A minibinder against an ATP-dependent zinc protease

The starting design is a 78-residue minibinder that lays its second strand along a strand of the target, with its first helix resting alongside. The target is an ATP-dependent zinc protease from Oceanospirillales, possibly just one domain of it. All structures and binding effects here come from computation, and none has been measured.

Target sequence: MTKPVLGYIEHITLPDFGIDCYAKVDTGACTSSLHADHIEPFKRNGERWVRFHVQFDNDHHTLNQVCEAPVVARRIIASSNGQRSSRYIIRTTLNAAGDSWPIEVSLSNRGSMKYPMLIGRKAIAGRFLVDVSQPADSLSDDSNND

Starting binder: QPQIIIYDFEFDDEFMDALAELANQFPNVDIDITMNAKGRLRLEYDPDAAGDLGEKLLRLLFLIFRAVRRYKRRKRRQ

Binder residues Ile33, Met35 and Ala37 form backbone hydrogen bonds with target Ile76, Arg74 and Val72, respectively. On the helix, Asp13 makes salt bridges to target Arg48 and Arg74 and a hydrogen bond to Tyr88, while Asp17 also pairs with Arg74. The binder's Met16 and Ala20 cover target Ile76, and its Ala23, Asn24 and Val29 hydrogen-bond to target Arg84.

Every mutation is in the binder. Each mutant is built from, and compared with, the incumbent, meaning the best design so far.

1. Problem: What do the loop mutations Pro27→Glu and Ala37→Leu do? Solution: The mutant is predicted to bind much more weakly. Leu37 lies against target Arg48, Val71 and Val72, but the backbone hydrogen bond to Val72 is gone, and Met35 stops resting on target Arg74. Glu27 finds no lasting partner. The larger side chain at 37 may pry open the end of the strand pairing.

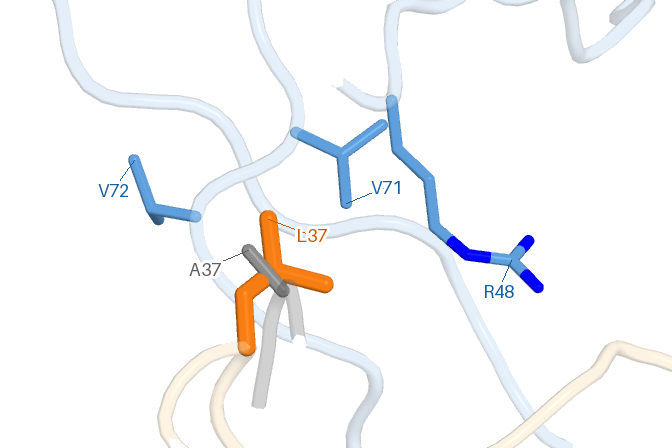
Ala37→Leu beside target Arg48, Val71 and Val72, with the old side chain gray, the new one orange and target residues blue. Each close-up shows one of several predicted models, with close polar atoms joined by dashes; a bond that most other predictions lack is treated as absent in the text.

2. Problem: How does Leu19→Trp in the first helix fare with Phe26→Leu in the following loop? Solution: The modelled interaction gets far weaker. Trp19 leans on target Ile76, which Leu19 only grazed, but binder Ala20 loses its own contact there. Position 26 stays marginal to target Arg84. The big ring seems to trade one hydrophobic contact for another.

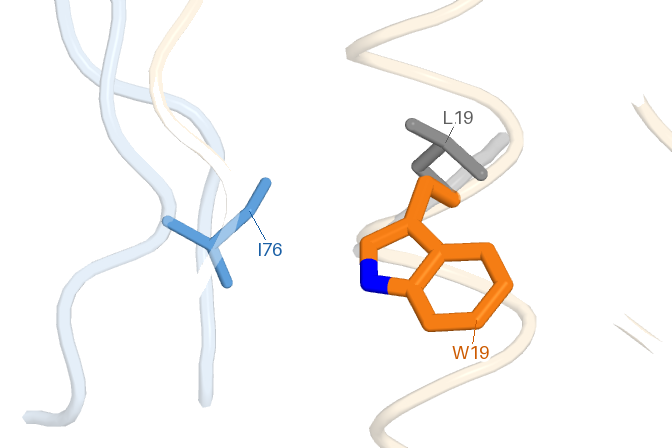
Leu19→Trp next to target Ile76.

3. Problem: What follows from Asp17→Tyr, Val29→Ile and Ile33→Val? Solution: The predicted effect is strongly negative. Neutral Tyr17 cannot keep the salt bridge to target Arg74, and Ile29 drops the backbone hydrogen bond to target Arg84. Val33 preserves both pairing and packing with target Ile76, and Thr34 gains a hydrogen bond to target Arg75. The lost polar contacts are the likelier cause.

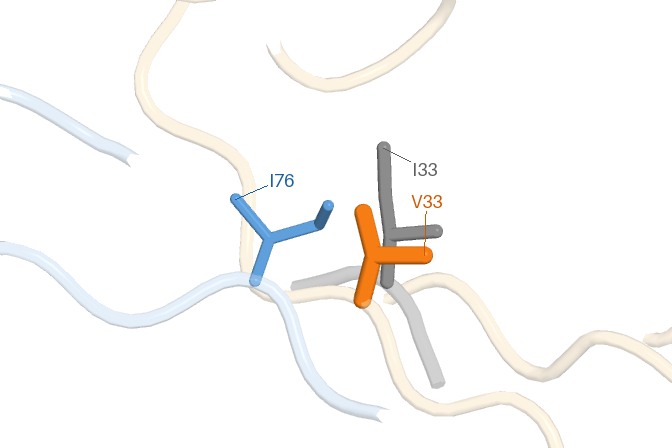
Ile33→Val next to target Ile76.

4. Problem: What happens with Met16→Gly and Asn24→Asp, both in the first helix? Solution: Predicted binding weakens sharply. Asp24 gains a salt bridge to target Arg84 in place of a hydrogen bond to its backbone, but Gly16 has no side chain to cover target Arg74 and Ile76. The binder shifts, loosening Asp13 from Arg74 and Ala20 from target Ser85. Glycine may also destabilize the helix.

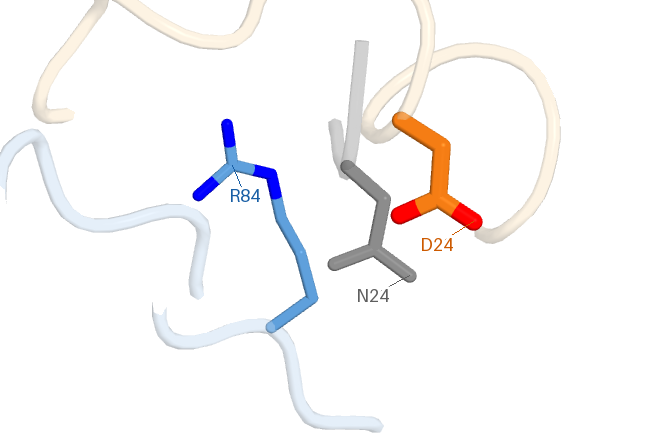
Asn24→Asp near target Arg84, with the old binder laid onto the new pose.

5. Problem: And Met16→Leu with Asn24→Tyr and Val29→Arg? Solution: This mutant is expected to bind far more weakly. The model cannot place it reliably, so its contacts offer no explanation. Plausibly, bulky Tyr24 and positive Arg29 are unwelcome near target Arg84, or branched Leu16 fits less well than flexible methionine.

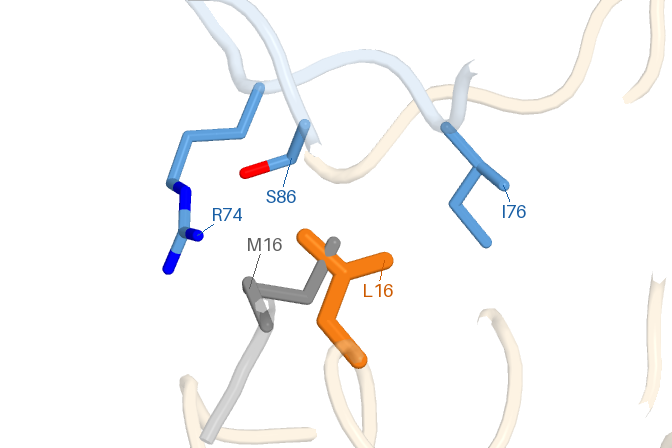
Met16→Leu with target Arg74, Ile76 and Ser86.

6. Problem: How do the helix mutations Asp13→Phe, Asp17→Phe and Ala23→Ile play out? Solution: They make the modelled interaction much weaker. Both rings lie against target Arg74, and Phe13 also meets Arg48, but the salt bridges and the hydrogen bond to target Tyr88 vanish. Ile23 keeps alanine's contacts, while the binder shifts and Met35 leaves Arg74. Aromatic packing appears a poor substitute for charge pairing here.

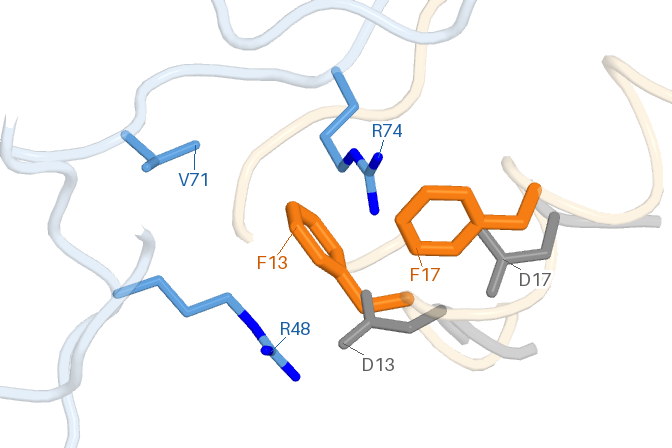
Asp13→Phe and Asp17→Phe with target Arg48, Val71 and Arg74, the old binder laid onto the new pose.

7. Problem: What comes of Phe26→Ile together with Thr34→Pro in the second strand? Solution: The predicted effect is large and negative, and the binder's placement becomes uncertain. Neither original residue did more than brush the target. Proline, however, lacks an amide hydrogen and tends to distort strands, so it may disrupt the pairing made by its neighbours Ile33 and Met35.

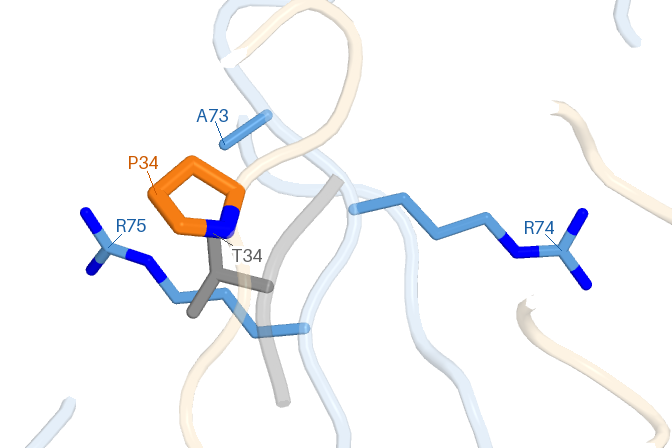
Thr34→Pro beside target Ala73, Arg74 and Arg75.

8. Problem: Where do Leu19→Ile, Ile33→Trp and Met35→Ser lead? Solution: To much weaker predicted binding, with no dependable docked structure. Ile33 and Met35 had rested on target Ile76 and Arg74, while Leu19 was peripheral. Tryptophan may be too large for the first spot and serine too small and polar for the second.

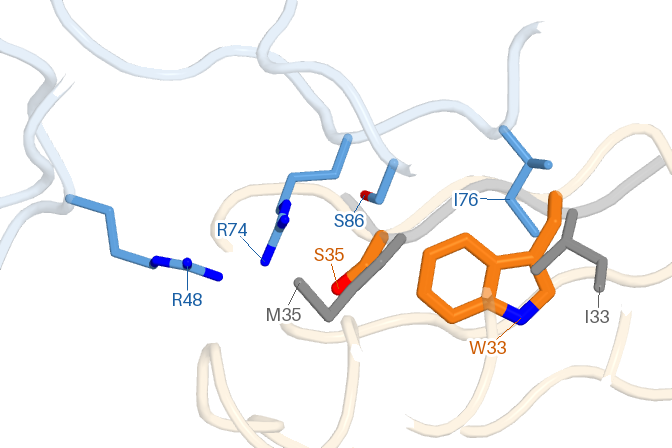
Ile33→Trp and Met35→Ser with target Arg48, Arg74, Ile76 and Ser86.

9. Problem: What about Ala20→Phe, Phe26→Trp and Ile33→Asn? Solution: The modelled interaction weakens greatly, and no clear binding mode emerges. Ala20 had sat against target Ile76 and Ser85, where a ring probably lacks room. Asn33 would also put a polar group against hydrophobic Ile76. The share of Trp26 is unknown.

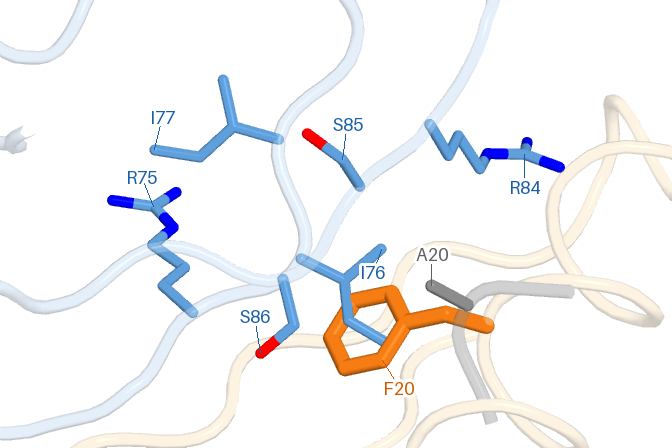
Ala20→Phe near target Ile76, Arg84 and Ser85, with the mutant laid onto the earlier design's pose.

10. Problem: How does the binder respond to Asp13→Arg, Val29→Tyr and Ala37→Val? Solution: It is predicted to bind much more weakly. Its position is unresolved, but charge is a reasonable suspect: Arg13 puts a positive group where aspartate paired with target Arg48 and Arg74. The other mutations enlarge residues whose backbones bonded to target Arg84 and Val72.

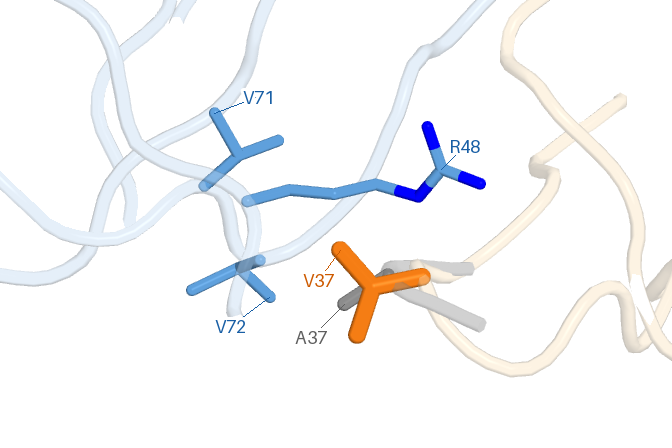
Ala37→Val beside target Arg48, Val71 and Val72.

11. Problem: What is the effect of Asp17→Glu, Leu19→Lys and Val29→Ala? Solution: The predicted effect is heavily negative, and the model settles on no trustworthy complex. Glu17 retains the charge that paired with target Arg74, though with longer reach. Lys19 brings a charge near hydrophobic target Ile76, and Ala29 might weaken the binder's own packing. These possibilities cannot be separated.

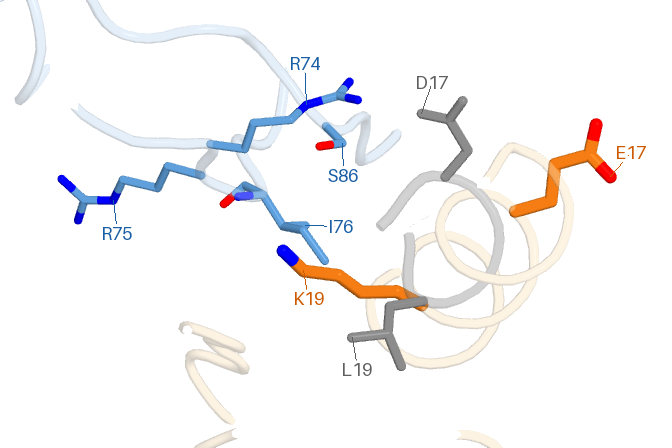
Asp17→Glu and Leu19→Lys near target Arg74, Arg75, Ile76 and Ser86, with the mutant laid onto the earlier design's pose.

12. Problem: How do Asp17→Gln, Leu19→Phe and Ile33→Leu compare with the incumbent? Solution: Modelled binding is far weaker. Gln17 gives up the salt bridge to target Arg74, while Leu33 keeps its pairing and packing with target Ile76. Phe19 reaches Ile76 as Ala20 loses it, echoing Trp19 and suggesting that an aromatic ring here displaces existing packing.

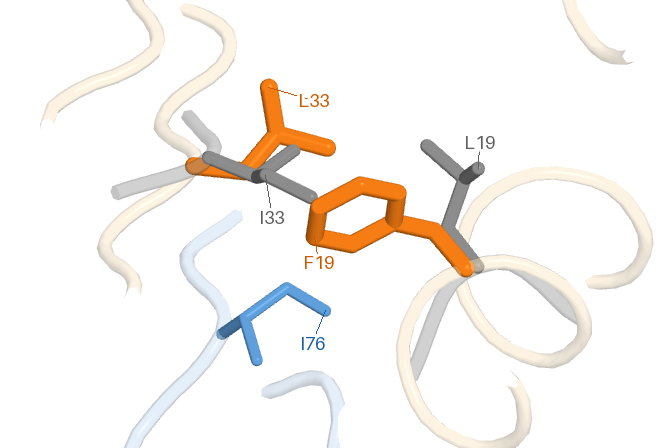
Ile33→Leu and Leu19→Phe around target Ile76.

13. Problem: What do Asn24→Ser in the first helix and Asn36→Gly in the second strand do? Solution: The mutant is predicted to bind more tightly and becomes the incumbent. Ser24 keeps the hydrogen bond to the backbone of target Arg84 while shedding asparagine's packing against that residue. Position 36 still only skims target Val72 and Ala73. A compact hydroxyl may make the bond with less crowding, but the contacts do not settle the cause.

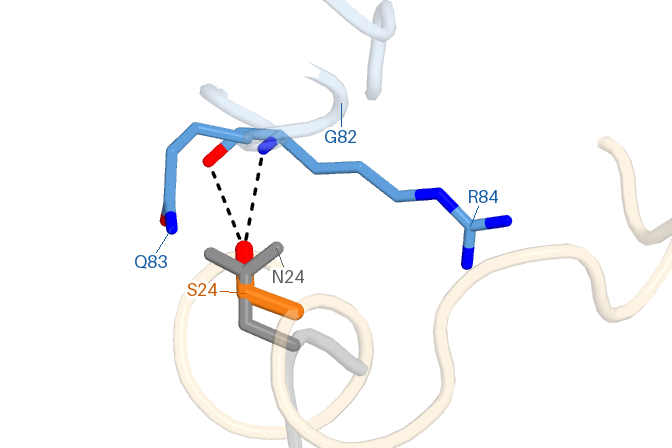
Asn24→Ser with target Gly82, Gln83 and Arg84.

14. Problem: With Ser24 and Gly36 in place, what follows from Asp17→Leu, Asn28→Tyr and Met35→Ile? Solution: The modelled interaction gets much weaker. Ile35 maintains backbone pairing with target Arg74, and Tyr28 stays clear of the target. Leu17 forfeits the salt bridge to Arg74, and Asp13 loses hold of target Tyr88, so the polar network around the helix probably suffers most.

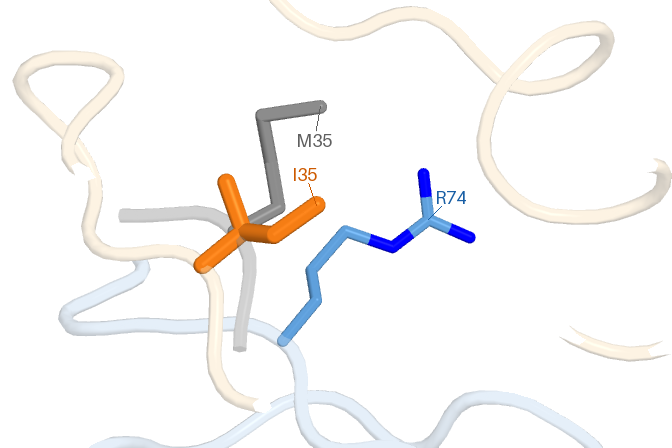
Met35→Ile next to target Arg74.

15. Problem: What happens with Ile31→Met, Thr34→Val and Gly36→Asn? Solution: The predicted effect is positive, and this mutant takes over as incumbent. Val34 now rests against target Arg75, which threonine hardly reached. Valine suits a strand and can cover the nonpolar stem of an arginine, making it a plausible contributor. Met31 has no persistent target contact, and position 36, back to its original asparagine, remains marginal.

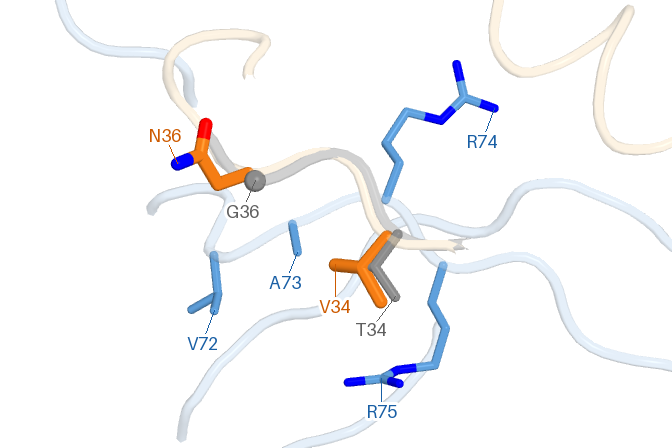
Thr34→Val and Gly36→Asn along target Val72, Ala73, Arg74 and Arg75.

16. Problem: On this background, how do Met35→Arg and, in the second helix, Tyr71→Phe fare? Solution: Predicted binding becomes far weaker. Arg35 retains backbone pairing and packing with target Arg74 but sets a positive charge beside it. Binder position 71 is away from the interface, and a new contact between Leu19 and target Ile76 does not compensate. Repulsion is the natural reading.

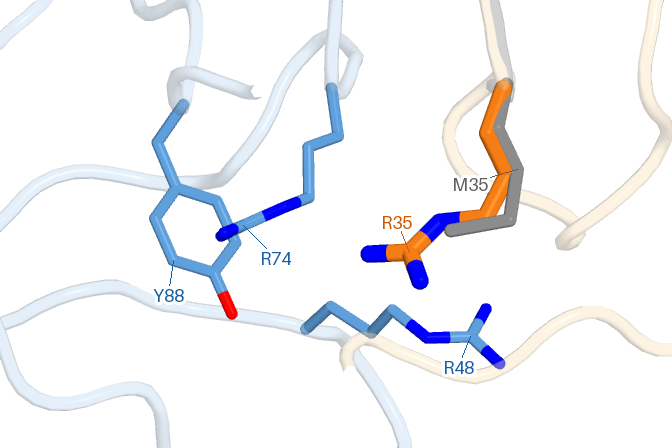
Met35→Arg with target Arg48, Arg74 and Tyr88.

17. Problem: What about Gln3→Glu in the first strand and Phe62→Arg in the second helix? Solution: The mutant is expected to bind much more weakly. Neither position engages the target before or after, so the effect looks indirect, perhaps through disturbed packing within the binder. Binder Arg42 approaches the like-charged target Arg75, and Pro27 loses a backbone hydrogen bond to target Arg84, although Glu44 pairs with Arg75 and Leu19 meets target Ile76.

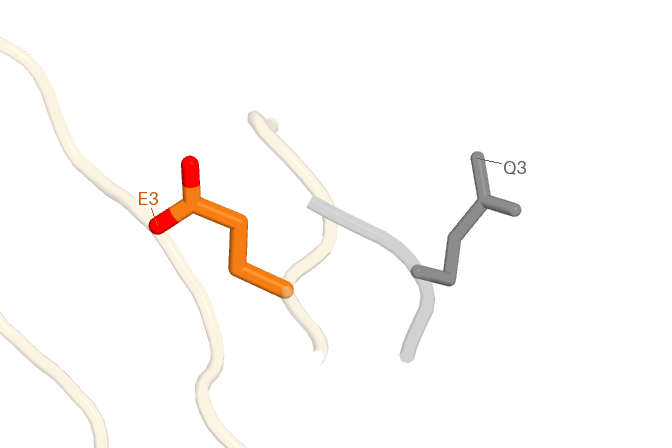
Gln3→Glu with the old binder laid onto the new pose and no target residue close enough to draw.

18. Problem: What results from Glu21→Lys, Asn28→Glu and Met35→Arg? Solution: The modelled interaction is much weaker. Lys21 and Glu28 hold no target contact. Arg35 keeps its backbone pairing but sits near target Arg48 and Arg74, and binder Arg42 nears target Arg75. New contacts from Asp17 to target Ser86 and Leu19 to target Ile76 fall short. As in mutant 16, repulsion at position 35 is a likely cause.

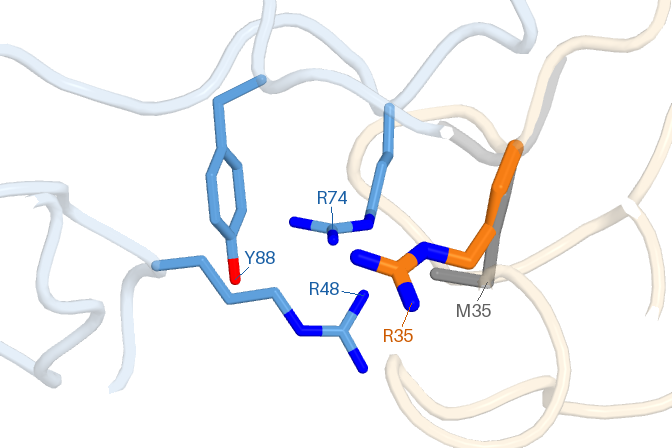
Met35→Arg among target Arg48, Arg74 and Tyr88.

The best design overall is mutant 15, which differs from the start by Asn24→Ser, Ile31→Met and Thr34→Val. It is predicted to bind far more tightly than the starting design, with a confidently modelled interface that includes a salt bridge from Asp32 to target Arg75.

Final binder: QPQIIIYDFEFDDEFMDALAELASQFPNVDMDIVMNAKGRLRLEYDPDAAGDLGEKLLRLLFLIFRAVRRYKRRKRRQ

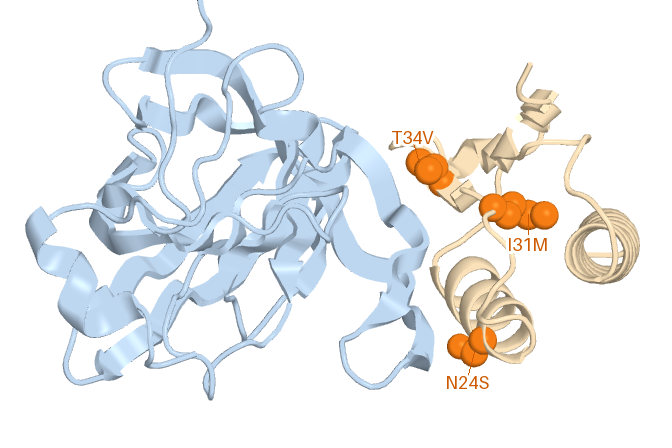
The final complex, with the target pale blue, the binder pale orange and side chains that differ from the start as orange spheres.

So what does this target want? Since mutations always came in groups, preferences at single positions remain inferences. The predictions favor an intact binder strand whose backbone at 33, 35 and 37 pairs with target Ile76, Arg74 and Val72. That strand does best with a medium aliphatic residue at 33, valine at 34, methionine at 35 and little bulk at 37.

They also favor answering the target's arginines with acids: aspartate at binder positions 13 and 17 for Arg48 and Arg74, and at 32 for Arg75. Met16 and a small Ala20 cover target Ile76. At target Arg84, the favored arrangement is a compact Ser24 plus backbone hydrogen bonds from binder positions 23, 27 and 29.

The predictions argue against positive charge at binder positions 13 and 35, replacing Asp17, aromatic rings at 19 and 20, glycine at 16 and proline in the pairing strand. Even positions away from the interface deserve care, and an added contact is not enough when existing ones are lost.